The site considered here, on an RNA-binding S4 domain-containing protein from Acetobacteraceae, poses a problem of mixed chemistry. Arginines and glutamates lie among a cysteine, a proline, alanines and tyrosines, so a binder must accommodate both signs of charge while covering small nonpolar patches spread over loops and helices. The binder is an antibody Fv. All structures and outcomes described are computed predictions, and none has been checked by experiment.

The target sequence is: MSDYQRLDQWLYYARVAKTRSLCAAIVSKGRIRINRQVTDKPHAKLRVGDVLTLPLRPQEPIRVWRIAELGCRRGPAAEASQLYEIIQEE

The starting design is: VH: EVQLVQSGAEVKKPGESLKISCKGSGYTFTSYDIGWVRQMPGKGLEWMGIINPDESIARYSPSFQGQVTISADKSITTAYLQWSSLKASDTAMYYCARVPIGDGSVKFDLWGQGTLVTVSS VL: DIVMTQTPLSSPVTLGQPASISCRSSQSVLSNDGKNILSWLQQRPGQPPRLLIYEASKRASGVPDRFSGSGAGTDFTLKISRVEAEDVGVYYCMQSDYRPETFGGGTKVEIK

Predicted structure:
């Protein structure tokens, strides 16, 4: 059993962007943090309990999520929201 | 032919281990998750959990978390359901079914024929 | 967990007559993209489940057009316009919008 998932793949299952390629491009811009550490690697390993910081767009609030589960597929939006817990600001 | 073929019926005693299989053929195995469903005798369907066989990531219904292990070996296009110590209450028919991994319709369009597991003293 | 409630539990039907099966979810299964993530399965005696309807109203491949699904949100209906002998079995609704996936209790269709 794998205990990690690629960051770009997880973002795709969480519906952060419409395609895996777009998720990888977002990661490559170097604005995502895993446990407060910046990464620009789409293949970075993400584990349950990790904290993501997602400052994706200038007009959107910064999103801080705790990884609740690794994804199995890109399911409906309600399923996708179960992959993370929202942590407000901080 | 596109199919999911499950392993044969099992007769076991309480406390024994068991691993049953679900082999996919005729399609790209790693493009679909495999889910497992229990049907106790005379009862309805219960969702057990699901695995992405490409990444070996499994998710379980809360009722089955810690009770079974779902795994896969993509090199032989096979998913597994496993018990470390069977109970009489595990007596049931078990089905596997596939669902697409990518964005699209959530549909379980292909089902295995079922594996009857009987656990009795 | 989303509770799926089916009625009736048993539906004896005369051959050639319609049948109607209801499924109610304890909360909406309408996804943010406007799809109702609700499936109908048929299980003939001694056979595995078979997908009939997905997304509330779309027929799966190979399913006759006498089967139709309708509804939205929390209330869904499966209709068989003219019941055939081969339609005997148990029908389940299933939601896959929110984990865990859950099934209705089943409706037995039989010929009287």
């Amino acid at each position: 059993m794998s205990d990690y998932q690629r960051l770009d793949q997880w973002l795709y299952y969480a519906r952060v962007a419409k395609t895996r390629s777009l998720c990888a491009a977002i990661v490559s811009k170097g604005r995502i943090r895993i446990n407060r550490q910046v990464t620009d690697k789409p293949h970075a390993k993400l584990r349950v309990g990790d904290v993501l910081t997602l400052p994706l767009r200038p007009q959107e609030p910064i999103r801080v999520w705790r990884i609740a589960e690794l994804g199995c597929r890109r399911g409906p939006a309600a399923e996708a929201s179960q992959l993370y817990e929202i942590i407000q600001e901080e | 032919e596109v199919q999911l073929v499950q392993s044969g019926a099992e007769v076991k005693k309480p406390g024994e281990s068991l691993k049953i299989s679900c082999k996919g053929s005729g399609y790209t195995f790693t493009s679909y998750d495999i889910g497992w469903v229990r049907q106790m005798p005379g009862k309805g369907l219960e969702w057990m959990g699901i695995i992405n066989p490409d990444e070996s990531i499994a998710r379980y219904s809360p009722s089955f978390q810690g009770q079974v292990t779902i795994s896969a070996d993509k090199s032989i296009t096979t998913a597994y359901l496993q018990w470390s110590s069977l109970k009489a209450s595990d007596t049931a028919m078990y089905y596997c079914a596939r669902v697409p991994i990518g964005d699209g319709s959530v549909k379980f369009d292909l089902w295995g024929q079922g594996t009857l597991v009987t656990v009795s003293s | 967990d989303i509770v799926m409630t089916q009625t009736p539990l048993s539906s004896p039907v005369t051959l050639g007559q319609p049948a109607s099966i209801s499924c109610r979810s304890s909360q909406s299964v309408l996804s943010n993209d406007g799809k109702n993530i609700l499936s109908w399965l048929q299980q003939r005696p001694g056979q595995p489940p078979r997908l009939l309807i997905y997304e509330a109203s779309k027929r799966a491949s190979g399913v006759p057009d006498r089967f139709s699904g309708s509804g939205a949100g929390t209330d869904f209906t499966l209709k068989i316009s003219r019941v055939e002998a081969e339609d005997v079995g148990v029908y389940y609704c299933m939601q896959s919008d929110y984990r865990p996936e859950t099934f209705g209790g089943g409706t037995k269709v039989e010929i009287k």

Residues are numbered sequentially along each chain, not by an antibody scheme. Binder residues are marked heavy or light. Each trial is built on and compared with the incumbent, the best design so far.

Once light D97L is introduced in trial 1, the predicted interaction with the target weakens greatly. In the incumbent, light Asp97 in CDR-L3 forms a backbone-to-backbone hydrogen bond with target Glu79. Leucine could in principle keep that bond, so the contact does not explain the loss, and the variant has no reliable pose to inspect.

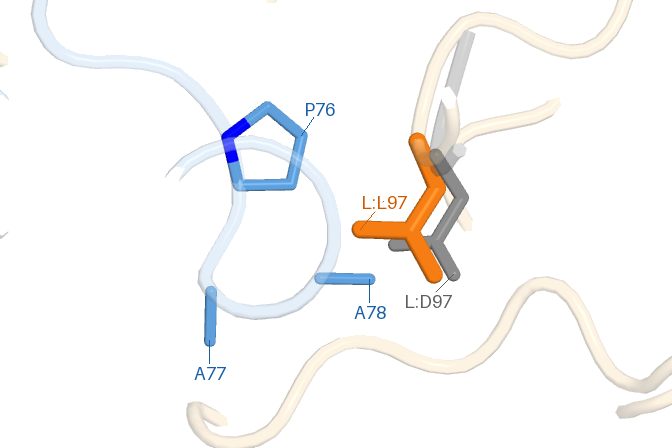
Light D97L is overlaid on the incumbent's pose near target Pro76, Ala77 and Ala78, with the old side chain gray, the new one orange and target residues blue. Dashes in these pictures mark polar contacts in a single prediction; the description keeps to bonds found in a majority of the models.

In trial 2, heavy I57L and A58Y render the binder far less sticky toward the target in the model. Within CDR-H2, heavy Ile57 rests against target Leu70 and Cys72, while heavy Ala58 only grazes target Met1 and Cys72. The variant cannot be placed with confidence. Altered branching or added aromatic bulk could spoil the fit, but their effects are not separated.

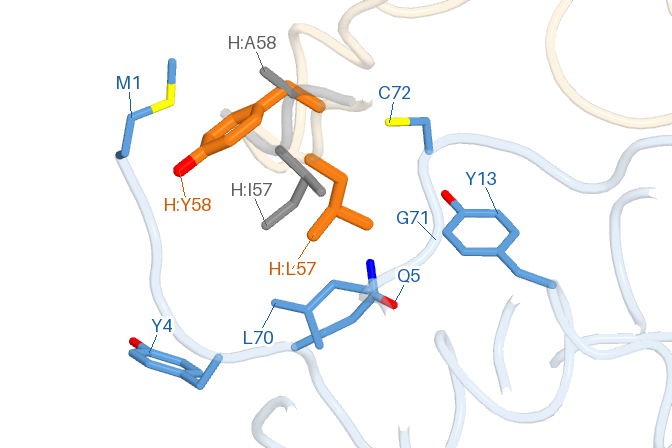
Heavy I57L and A58Y are overlaid on the incumbent's pose near target Met1, Leu70 and Cys72.

Predicted binding under heavy E55Y, trial 3, is severely impaired. Heavy Glu55 in CDR-H2 hydrogen-bonds to target Gln5 and Tyr13. A rigid phenol probably cannot reproduce the way a carboxylate on a flexible arm accepts these bonds, and no dependable pose emerges.

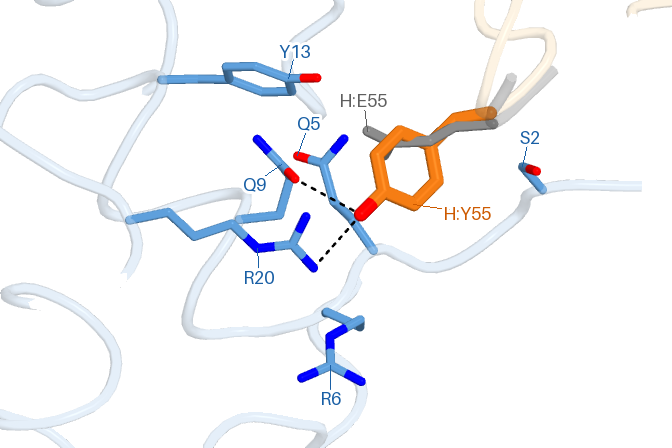
Heavy E55Y is shown with target Gln5, Gln9 and Tyr13.

Under heavy D33F and light Y98L, trial 4, computed binding is much worse. Heavy Asp33 in CDR-H1 lies against target Cys72 and Arg73, and light Tyr98 in CDR-L3 covers target Ala78 and Gln82. Phenylalanine may crowd the former patch, or leucine may cover the latter less well than a flat ring. With the new pose uncertain, neither edit can be singled out.

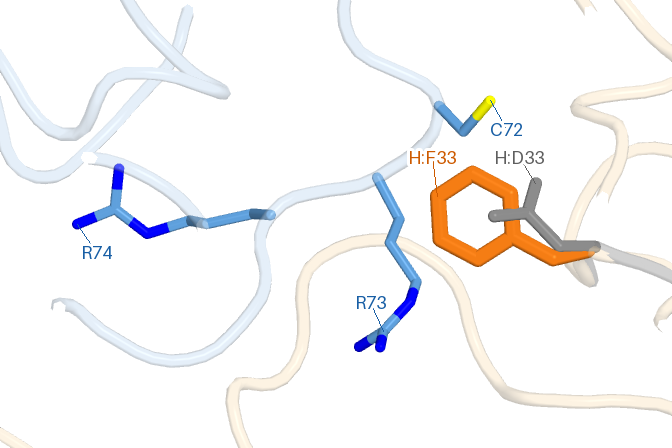
Heavy D33F is superposed on the incumbent's pose beside target Cys72, Arg73 and Arg74.

Heavy D103G, applied in trial 5, is predicted to yield a far looser binder. Heavy Asp103 in CDR-H3 forms salt bridges with target Arg15 and Arg74 and also lies against the latter. Glycine removes the charge and makes the loop more flexible, either of which might explain why the variant finds no settled position.

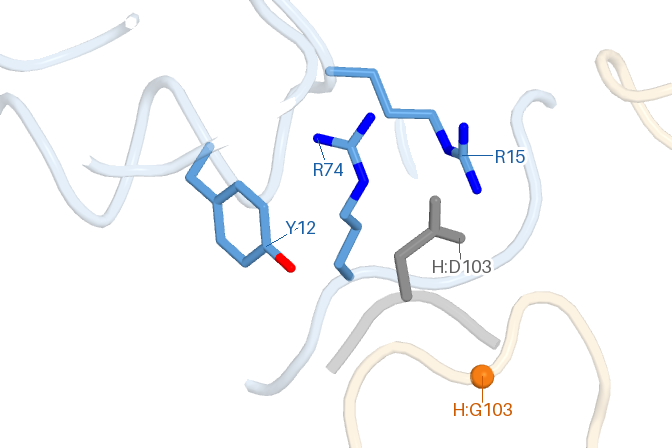
Heavy D103G is laid onto the incumbent's pose near target Tyr12, Arg15 and Arg74.

Once light D33L is introduced in trial 6, the modelled interaction weakens sharply. Light Asp33 in CDR-L1 only brushes target Arg15, which hardly accounts for so large an effect or for the lack of a reliable pose. Longer-range attraction between the acid and the arginine is one possible contribution.

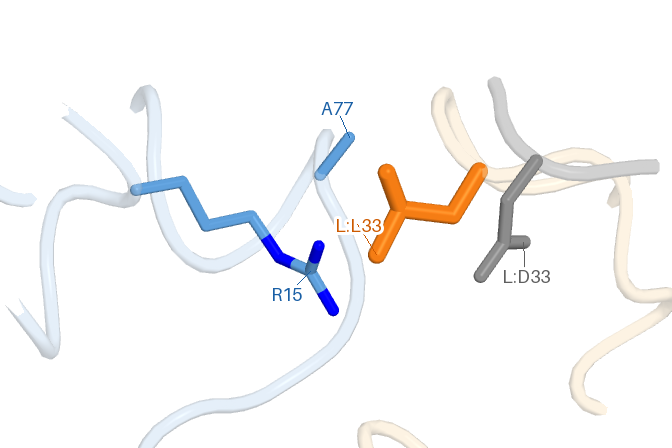
Light D33L is overlaid on the incumbent's pose near target Arg15 and Ala77.

In trial 7, heavy N52S and S56G are expected to render the binder much less sticky. In CDR-H2, heavy Asn52 hydrogen-bonds to target Tyr13 and to the backbone of target Cys72, against which it also rests. Heavy Ser56 pairs its backbone with that of target Ser2. Serine may be too short to replace the asparagine amide, and glycine may loosen the loop, but the variant's geometry is unresolved.

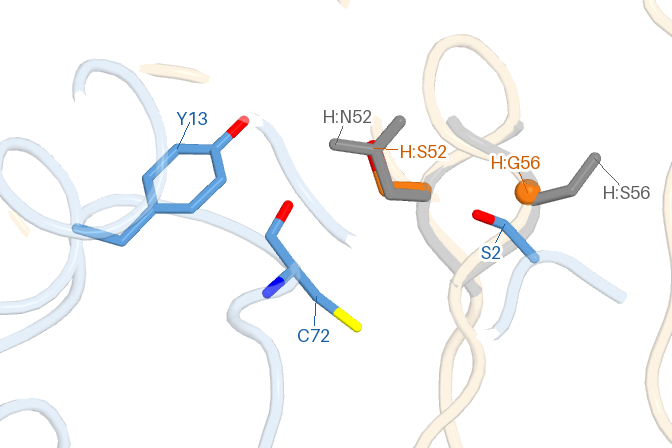
Heavy N52S and S56G are superposed on the incumbent's pose beside target Ser2, Tyr13 and Cys72.

Modelled binding under heavy E55R, trial 8, is strongly impaired. No credible arrangement replaces the hydrogen bonds from heavy Glu55 to target Gln5 and Tyr13. Arginine is long, positive and a hydrogen-bond donor, so this result and the tyrosine result together suggest a preference for an acidic acceptor here.

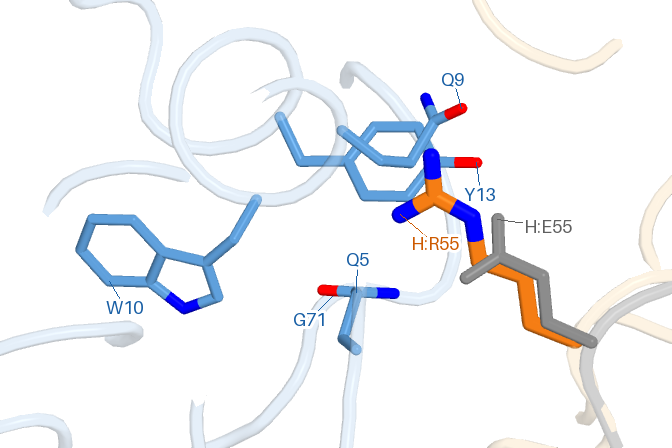
Heavy E55R is laid onto the incumbent's pose near target Gln5, Gln9 and Tyr13.

Under heavy I101P and light N32H, trial 9, predicted binding is far worse. Heavy Ile101 in CDR-H3 nestles against target Tyr13 and Arg73 and shares a backbone hydrogen bond with target Arg74. Light Asn32 in CDR-L1 contacts target Ala77. Proline restricts the backbone and lacks an amide hydrogen, while histidine is bulkier than asparagine, so either could underlie the poorly defined complex.

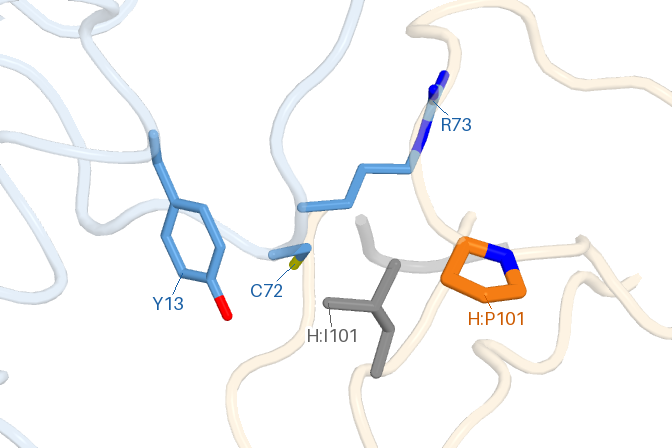
Heavy I101P is overlaid on the incumbent's pose near target Tyr13, Cys72 and Arg73.

Light N32S and R99D, applied in trial 10, yield a much looser binder in the model. Light Arg99 in CDR-L3 forms a salt bridge with target Glu69, lies along target Glu79 and Gln82, and makes a backbone hydrogen bond to the latter. Aspartate would plausibly be repelled by these glutamates. However, the pose is uncertain, and shortening light Asn32 beside target Ala77 may also contribute.

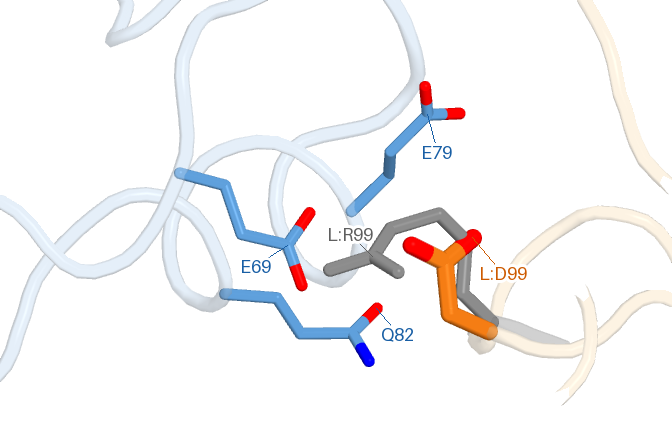
Light R99D is superposed on the incumbent's pose beside target Glu69, Glu79 and Gln82.

Once light I37P and Y98W are introduced in trial 11, the computed interaction weakens greatly. Light Ile37 in CDR-L1 sits against target Pro76, and light Tyr98 against target Ala78 and Gln82. Proline might distort its loop, or the larger indole might fit poorly on the target helix. No trustworthy pose distinguishes these possibilities.

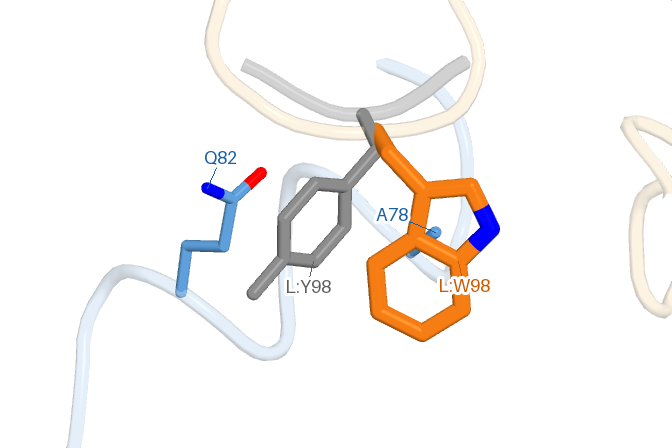
Light Y98W is laid onto the incumbent's pose near target Ala78 and Gln82.

In trial 12, heavy V99E is predicted to render the binder far less sticky. Heavy Val99 in CDR-H3 makes only glancing contact with target Arg73. Glutamate could in principle pair with that arginine, but no well-defined complex results. Enclosing a charge at the base of the loop may cost more than the pairing returns.

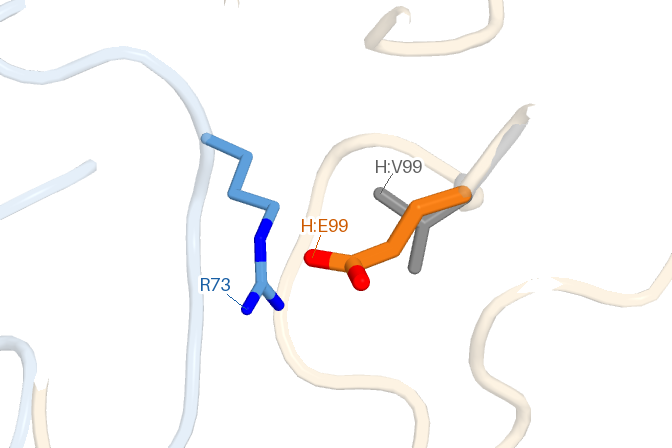
Heavy V99E is overlaid on the incumbent's pose beside target Arg73.

Computed binding under heavy I57M, trial 13, is severely impaired. The fit of heavy Ile57 against target Leu70 and Cys72 gives way to an uncertain pose. Methionine is also hydrophobic, so the compact, beta-branched shape of isoleucine appears to matter, a reading consistent with the leucine-containing variant of trial 2.

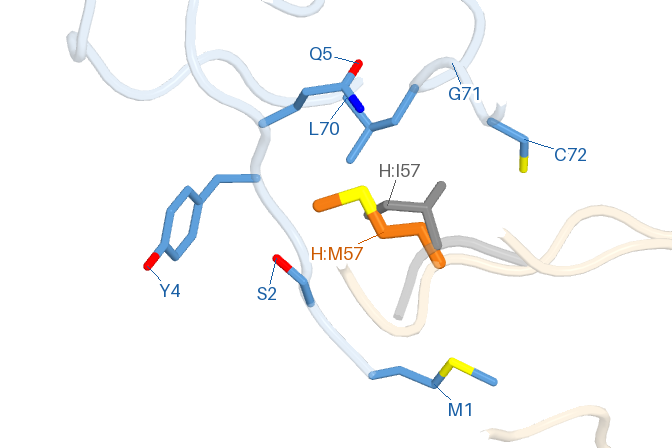
Heavy I57M is superposed on the incumbent's pose near target Gln5, Leu70 and Cys72.

Under heavy I101L and light S96N, trial 14, modelled binding is much worse. Leucine shifts the branch point of the side chain that meets target Tyr13 and Arg73. Asparagine enlarges light Ser96 in CDR-L3, which just reaches target Arg73, Pro76 and Glu79. Either might disturb a close fit, and the variant has no reliable placement. The starting design remains the incumbent.

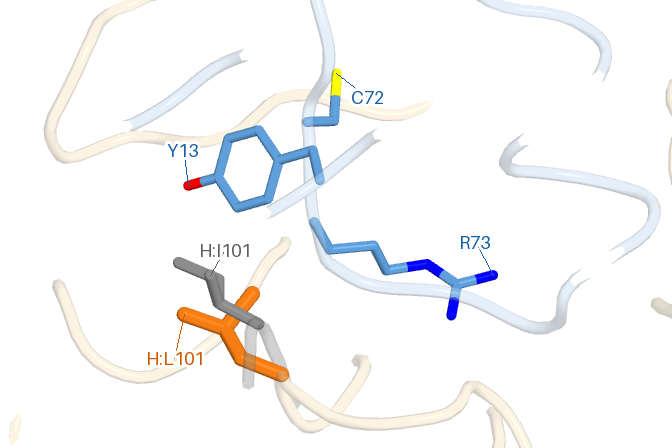
Heavy I101L is laid onto the incumbent's pose near target Tyr13, Cys72 and Arg73.

Heavy I50L and light I37Y, applied in trial 15, are predicted to yield a tighter binder. Heavy Ile50 in CDR-H2 only skims target Cys72 and Arg73, whereas leucine settles against the cysteine. Light Tyr37 keeps the contact with target Pro76, and heavy Arg59 gains contact with target Glu69. Closer nonpolar packing and the favorable pairing of an aromatic ring with proline are both plausible causes, and neither is isolated. Both edits are carried forward.

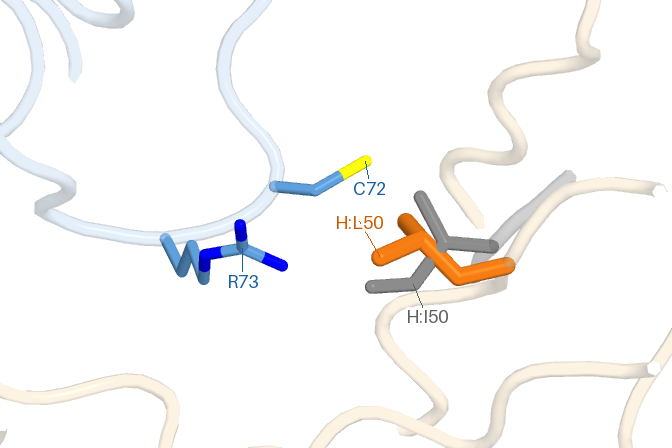
Heavy I50L is shown with target Cys72 and Arg73.

Once heavy D33L is introduced in trial 16, the predicted interaction weakens sharply relative to the new incumbent. The contact of heavy Asp33 with target Cys72 and Arg73 is not replaced by any dependable arrangement. As with phenylalanine in trial 4, a larger nonpolar group may suit the neighborhood of the arginine less well than a small acid. The aspartate is retained.

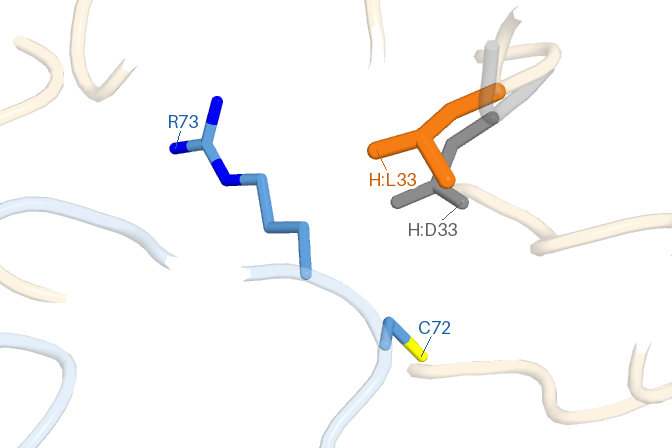
Heavy D33L is shown beside target Cys72 and Arg73.

In trial 17, heavy K107I and F108Y render the binder stickier toward the target in the model. Neither original CDR-H3 residue contacts the target consistently. Afterward, heavy Ile107 still does not, and heavy Tyr108 only grazes target Arg73. Direct contacts therefore explain little, and an effect on loop shape or chain pairing remains conjecture. The pair joins the incumbent.

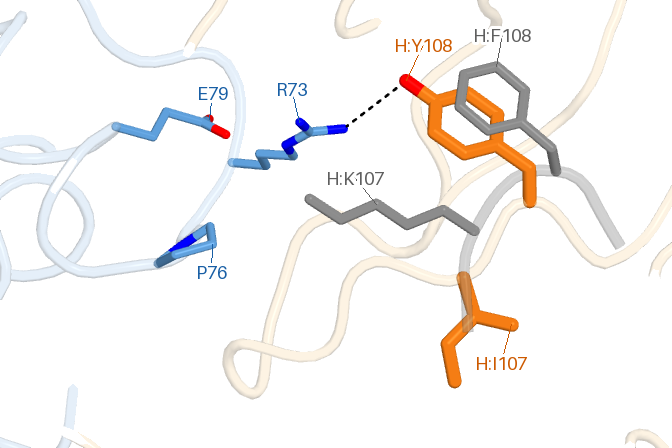
Heavy K107I and F108Y are shown with target Arg73, Pro76 and Glu79.

Predicted binding under light R99L, trial 18, is improved. Leucine gives up the salt bridge with target Glu69 and the packing against target Gln82, but keeps the contact with target Glu79 and the backbone hydrogen bond to target Gln82. Elsewhere, heavy Ile57 gains contact with target Gln5, and heavy Val106 with target Arg73. The positive charge thus appears dispensable, perhaps because leucine supplies packing at a lower cost of shedding water, which the aspartate of trial 10 would not. The edit is kept.

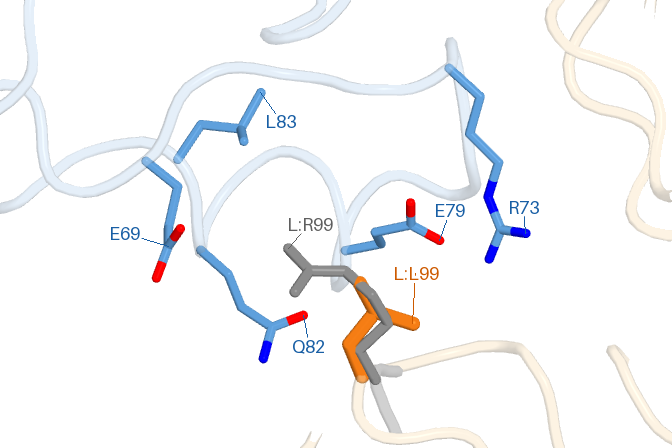
Light R99L is shown with target Glu69, Glu79 and Gln82.

The best design overall combines heavy I50L, K107I and F108Y with light I37Y and R99L. It is predicted to bind far better than the starting design, and its interface is modelled with confidence. Its sequence is: VH: EVQLVQSGAEVKKPGESLKISCKGSGYTFTSYDIGWVRQMPGKGLEWMGLINPDESIARYSPSFQGQVTISADKSITTAYLQWSSLKASDTAMYYCARVPIGDGSVIYDLWGQGTLVTVSS VL: DIVMTQTPLSSPVTLGQPASISCRSSQSVLSNDGKNYLSWLQQRPGQPPRLLIYEASKRASGVPDRFSGSGAGTDFTLKISRVEAEDVGVYYCMQSDYLPETFGGGTKVEIK

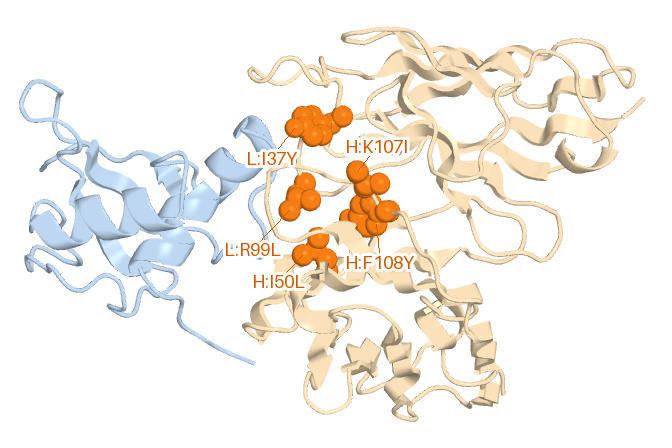
The whole final complex is shown with the target pale blue, the binder pale orange and the side chains that differ from the start as orange spheres.

The predictions favor a binder that closely surrounds the target loop from Cys72 to Pro76. Heavy Asp33, Leu50, Asn52, Ile57 and Arg59 gather around target Cys72, heavy Ile101 and Val106 lie against target Arg73, and heavy Val106 and light Tyr37 cover target Pro76. Branched aliphatic side chains suit heavy positions 50, 57 and 101, with the clearest evidence for a specific shape at 57. Along the adjoining target helix, the favored design has an aromatic residue at light 98 and leucine at light 99. Heavy Ile107 and Tyr108 are favored as a pair, possibly indirectly.

Among polar groups, the predictions favor heavy Glu55 facing target Gln5 and Tyr13, an amide at heavy 52, and aspartates at heavy 33 and 103 and light 33 and 97. The best design has salt bridges from light Glu101 to target Arg73 and from heavy Arg59 to target Glu69. Those of heavy Asp103 no longer appear, so its support comes from the starting design. The changes to avoid are replacing those aspartates with nonpolar residues or glycine, placing tyrosine or arginine at heavy 55, methionine at heavy 57 or glutamate at heavy 99, and, on the weaker evidence of paired edits, introducing an acid at light 99 or proline at heavy 101 or light 37.